Substitutions in a minibinder against a Mucoromycotina C2 domain-containing protein

The target was a C2 domain-containing protein from Mucoromycotina.

Target sequence: MEGSVMINLIEARGLRGVDKSGTSDPFVRVRIGKTQAYKTKYIKKTLAPVWNESFKYSVPSTPISIDFKVKDYNRFSSSVDLGECQWNLWSLVRPEQSTIFEGWLPLYPTGSGEIHVRIEFS

Starting binder sequence: EFLEILANSDFRVIIRYEGKVYTIYKRKGYVIMEFDGKEYELSLEEFSKAETVYEVFDKFLELIKSQ

In silico complex, binder last:
Amino acid sequence: MEGSVMINLIEARGLRGVDKSGTSDPFVRVRIGKTQAYKTKYIKKTLAPVWNESFKYSVPSTPISIDFKVKDYNRFSSSVDLGECQWNLWSLVRPEQSTIFEGWLPLYPTGSGEIHVRIEFS
Amino acid sequence: EFLEILANSDFRVIIRYEGKVYTIYKRKGYVIMEFDGKEYELSLEEFSKAETVYEVFDKFLELIKSQ
Repeated sequence: MEGSVMINLIEARGLRGVDKSGTSDPFVRVRIGKTQAYKTKYIKKTLAPVWNESFKYSVPSTPISIDFKVKDYNRFSSSVDLGECQWNLWSLVRPEQSTIFEGWLPLYPTGSGEIHVRIEFS
Repeated sequence: EFLEILANSDFRVIIRYEGKVYTIYKRKGYVIMEFDGKEYELSLEEFSKAETVYEVFDKFLELIKSQ
């Protein structure tokens, strides 16, 4: 059958500050394929948030994308995008070979920082 | 796109294959694979056509077999 991925959204660094204090209130939204798979809590006033949140998600054996979008939480207005990256999940891990990817992925556009993730297929 | 991870990211990949554990990471213009207490090294350009972690792994396996 399909497998399960464990995704740990560890932290980010070098994020853009978009509020008037020169900081942001970052959270991560993860999309897998067409589905919003997870959303972290936001962290107040930081350009280097630490979330340390994880989740499991059931995935098919066919090619599927994973999208990490970091956004700035706003109480009274729409969230603002801070940076995004998208990957073919099977470029990083593979179901037939127990694989763990851990690393800092660049966020785009260039200059939006990096996100530290751990992805394990089981 | 995968070359962007290799070139610009701090990363580590652990692969379990045939009962053995391989660790792949980057070190200043090179990709390193550690296995059985040994290090194997290839320049980053060796992977200009790689699209997956497993193509990187396969190239190191070819290197080991040629020695």

All structures and outcomes here were computed rather than measured, and real binding may differ.

The first mutant, I14L, was predicted to be neutral. Binder position 14, in the first strand, formed a backbone hydrogen bond with target I100 as either isoleucine or leucine. Such a bond does not involve the side chain, which probably explains the tolerance. The starting sequence remained the working design.

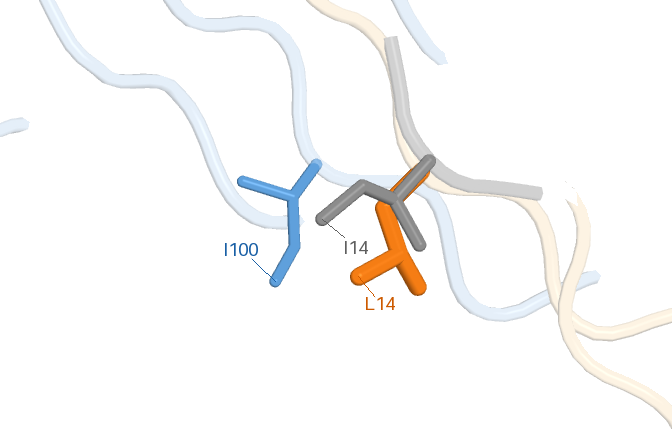
I14L beside target I100, with the old side chain gray, the new one orange and target residues blue. Only one of the repeated predictions is pictured each time, with dashes for its possible hydrogen bonds; the text follows the consensus of the predictions, so the two can differ.

D10M, R12H and Y54W together ranked about the same and were not kept. Binder positions 10 and 12 retained their backbone bonds to target W104 and E102. In the third helix, tryptophan preserved the tyrosine's packing against target R94 and Q97 and its hydrogen bond to T99, suggesting that another large, polar aromatic could serve there. Binder D58 gained a salt bridge to target R94, while binder R16 and E51 lost contacts.

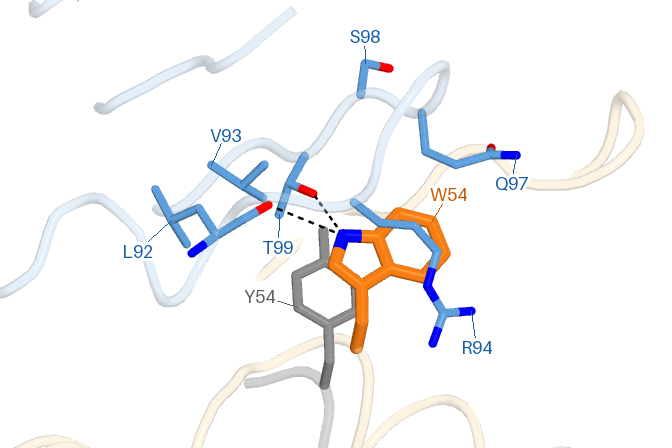
Y54W with target L92, V93, R94, Q97, S98 and T99.

The combination of E4Y, R12H, V13S and E51D ranked far worse, and the binder could no longer be placed reliably. Binder E4 had hydrogen-bonded to target Y108, and binder V13 had packed against target F101. Putting a polar serine against that aromatic ring was a plausible cost, though no substitution could be singled out.

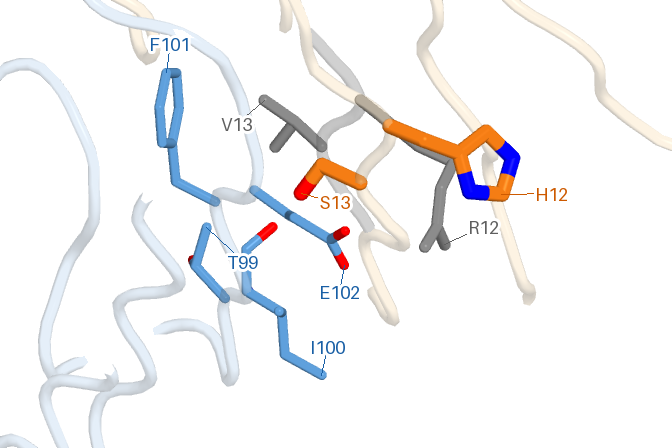
R12H and V13S laid onto the earlier design's pose, with target T99, I100, F101 and E102.

F2T alone was expected to hurt badly, leaving the binding mode uncertain. The phenylalanine, in the binder's first helix, had rested against target S91, close to W87 and L92. Threonine was probably too small and polar to cover this largely hydrophobic patch.

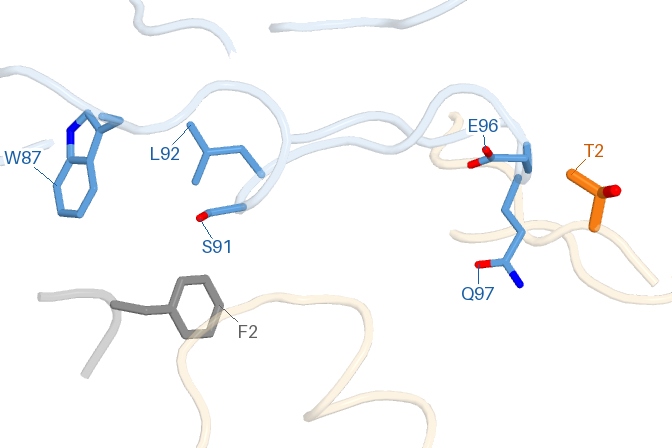
F2T laid onto the earlier design's pose, with target W87, S91, L92, E96 and Q97.

E1Y, D10Q and T52D made no appreciable difference to the ranking and were set aside. The new tyrosine hydrogen-bonded to the backbone of target Q86, and the glutamine reached target R13. However, binder position 52 drew away from target S91, binder I5 lost its packing on target F101 and L105, and binder S9 lost its bond to target W104. Gains and losses may have cancelled.

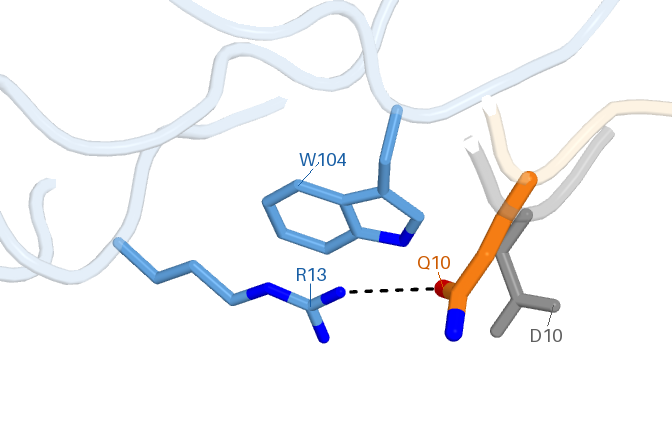
D10Q with target R13 and W104.

I5Q ranked better and became the working design. In the first helix, isoleucine had packed against target W87, F101 and L105, whereas glutamine lay against Y108. Giving up hydrophobic contacts would usually be costly, but binder F2 now reached target W87, binder L6 met target F101, and binder Y54 touched target L92 instead of packing on T99. The benefit may have come from this repacking.

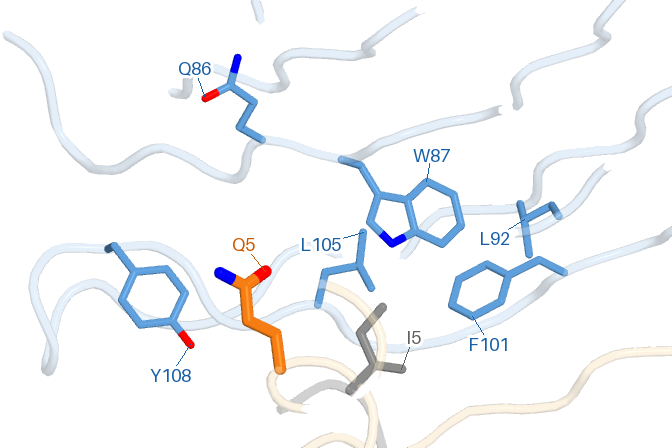
I5Q with target Q86, W87, L92, F101, L105 and Y108.

D10E was predicted to be neutral and was not adopted. The longer acid in this binder loop formed a salt bridge with target R13 and kept the backbone bond to W104. Binder F2, however, lost its packing on target W87 and S91, which may have offset the new charge pair.

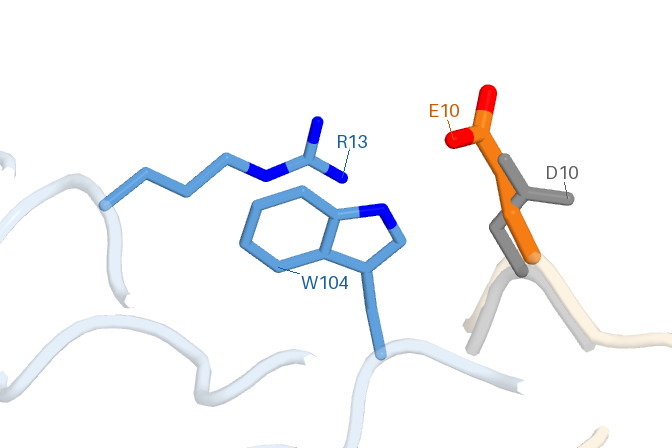
D10E with target R13 and W104.

The mutant carrying D10Q, R16Q and Y17D was expected to help, and all three were carried forward. Binder positions 10 and 16 kept their backbone bonds to target W104 and S98. At binder position 17, packing against target Q97 gave way to a hydrogen bond, a natural pairing of carboxylate and amide. Binder E51 also regained a backbone hydrogen bond to target S91. The credit could not be divided among the substitutions.

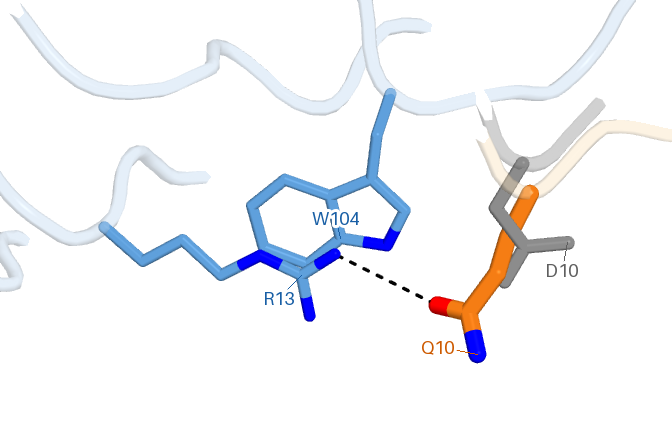
D10Q with target R13 and W104.

K28D was predicted to be beneficial and joined the working design. Neither residue in this binder loop made a lasting contact with the target, and binder L6 and E51 actually lost contacts. The interface did not explain the gain.

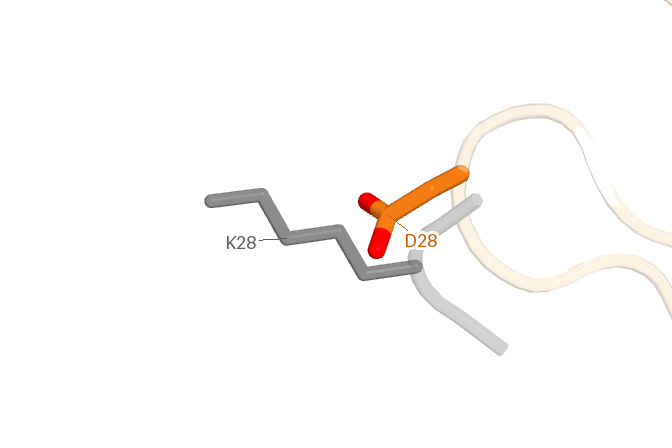
K28D, with no target residue close enough to be drawn.

N8E, L42I, T52S and K65R together ranked better and were all retained. Of the new residues, only S52 touched the target steadily, packing on S91 as threonine had. Binder F2 gained contact with target L92, and binder Q5 moved from target Q86 and W87 to P106 and Y108, while binder V13 left target F101. A better seating of the first helix was one possible cause, but no single substitution could be tied to it.

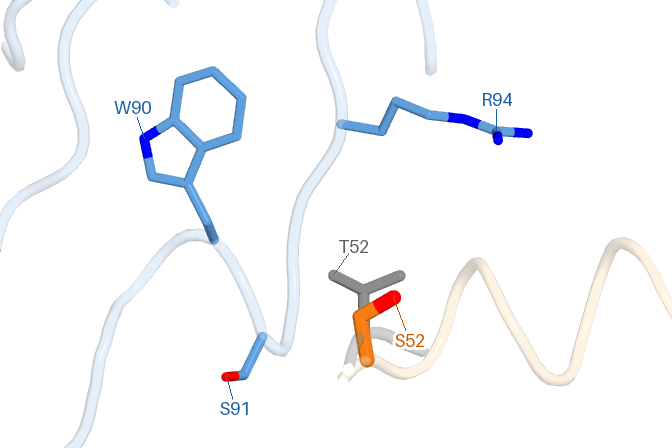
T52S with target W90, S91 and R94.

Y54I was predicted to be strongly deleterious. The binder's tyrosine had spanned target L92, V93, R94 and Q97 and hydrogen-bonded to T99, while isoleucine reached only V93 and R94. Given the earlier tolerance of tryptophan, this site appeared to need a broad ring with a hydrogen-bonding group.

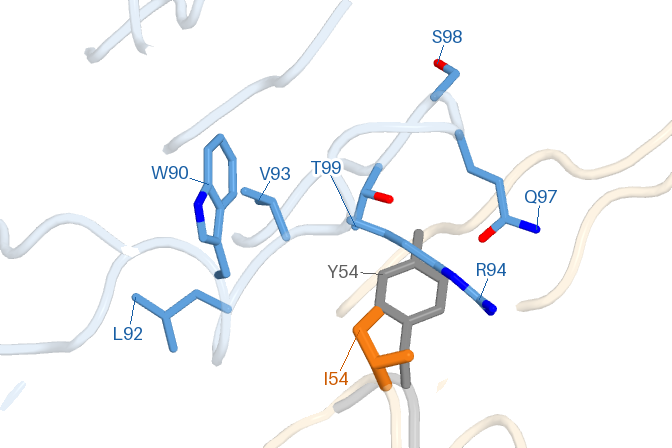
Y54I with target W90, L92, V93, R94, Q97, S98 and T99.

With I14V, V53R and D58N, the ranking fell sharply and no dependable complex emerged. Binder V53 had packed on target L92 and made a backbone bond to S91, and binder D58 had formed a salt bridge with target R94. Burying an arginine or removing the acid could each have been damaging, but neither was tested alone.

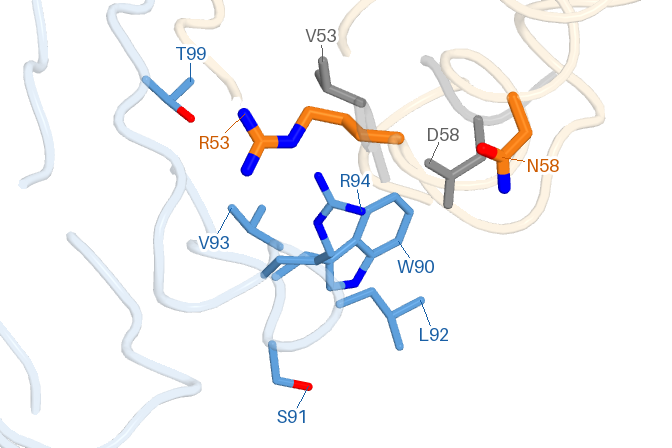
V53R and D58N with target W90, S91, L92, V93, R94 and T99.

Q10N, R12K, I14T and D58Y were collectively expected to hurt severely, and the binder's placement became uncertain. The first three lay along the segment paired with target W104, E102 and I100, where binder Q10 had also bonded to target R13. The fourth removed the salt bridge partner of target R94. That loss was shared with the previous mutant, making it a suspect without establishing it as the cause.

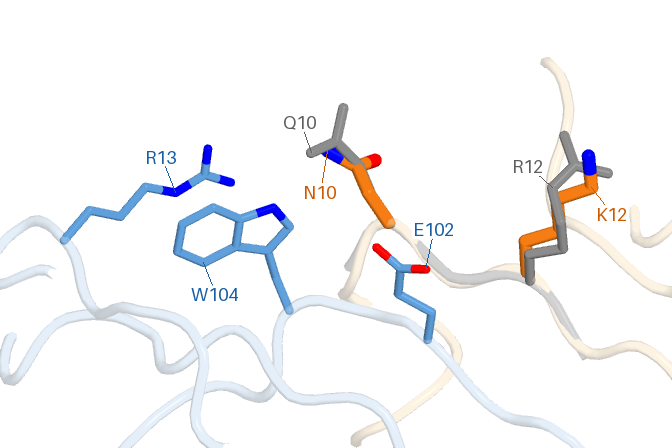
Q10N and R12K laid onto the earlier design's pose, with target R13, E102 and W104.

S52R ranked far worse. Arginine in this binder loop still packed on target S91, but nearby binder Y54 lost target L92 and V93, and new contacts from binder Q5, L6 and V13 did not compensate. Since serine, threonine and aspartate had all been accommodated, the long, positive side chain may have unsettled the start of the third helix.

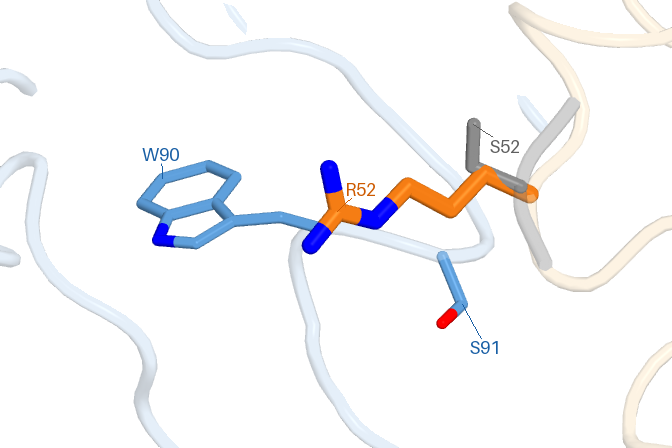
S52R with target W90 and S91.

E51D left the ranking essentially unchanged and was not kept. Both acids in this binder loop made the same backbone hydrogen bond to target S91, so side-chain length seemed to matter little.

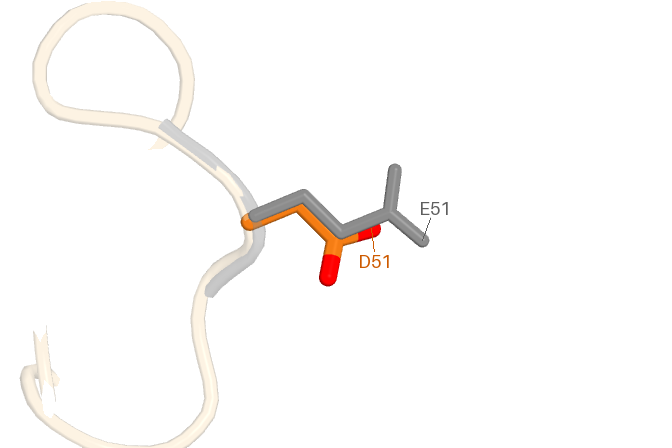
E51D, with no target residue close enough to be drawn.

Combining Q10R, R12S, D17F and S52A was predicted to be highly deleterious, with no trustworthy binding mode. Binder Q10 and D17 had hydrogen-bonded to target R13 and Q97. Arginine could have repelled the former, and phenylalanine could not have hydrogen-bonded through its side chain to the latter, but the separate effects were unresolved.

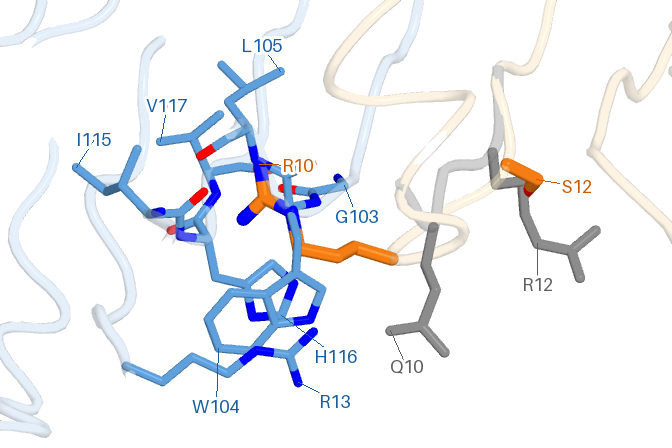
R12S and Q10R laid onto the earlier design's pose, with target R13, G103, W104, L105, I115, H116 and V117.

The best design overall carried I5Q, N8E, D10Q, R16Q, Y17D, K28D, L42I, T52S and K65R. It ranked far better than the start and had a confidently predicted interface.

Final binder sequence: EFLEQLAESQFRVIIQDEGKVYTIYKRDGYVIMEFDGKEYEISLEEFSKAESVYEVFDKFLELIRSQ

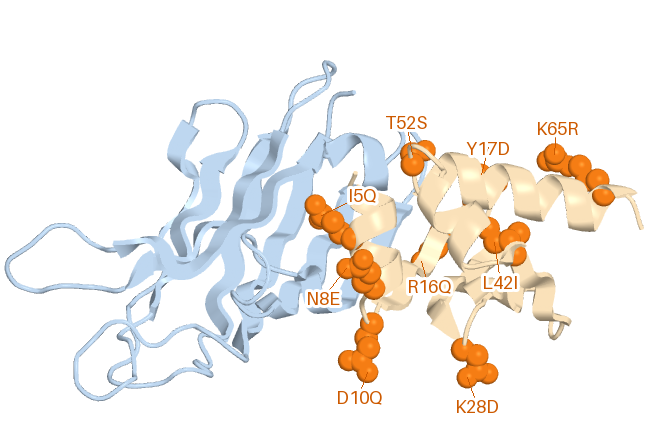
The final complex, with the target pale blue, the binder pale orange and side chains that differ from the start as orange spheres.

For this target, the predictions favored backbone pairing of binder positions 10, 12, 14 and 16 with target W104, E102, I100 and S98. Each of these positions tolerated some side-chain change, although simultaneous changes there appeared in several low-ranking mutants. The clearest side-chain needs were aromatic: binder F2 covering target W87, S91, L92 and L105, and a tyrosine or possibly tryptophan at binder position 54 lying along target R94 and Q97 and bonding to T99. Glutamine was favored over isoleucine at binder position 5, with binder L6 and F11 covering target F101.

On weaker evidence, the predictions favored a compact hydrophobic residue at binder position 53 against target L92, an acid at 58 opposite target R94, and hydrogen-bond acceptors at 10 and 17 for target R13 and Q97. They argued most directly against shrinking the aromatics at binder positions 2 and 54, and against replacing the small residue at 52 with arginine.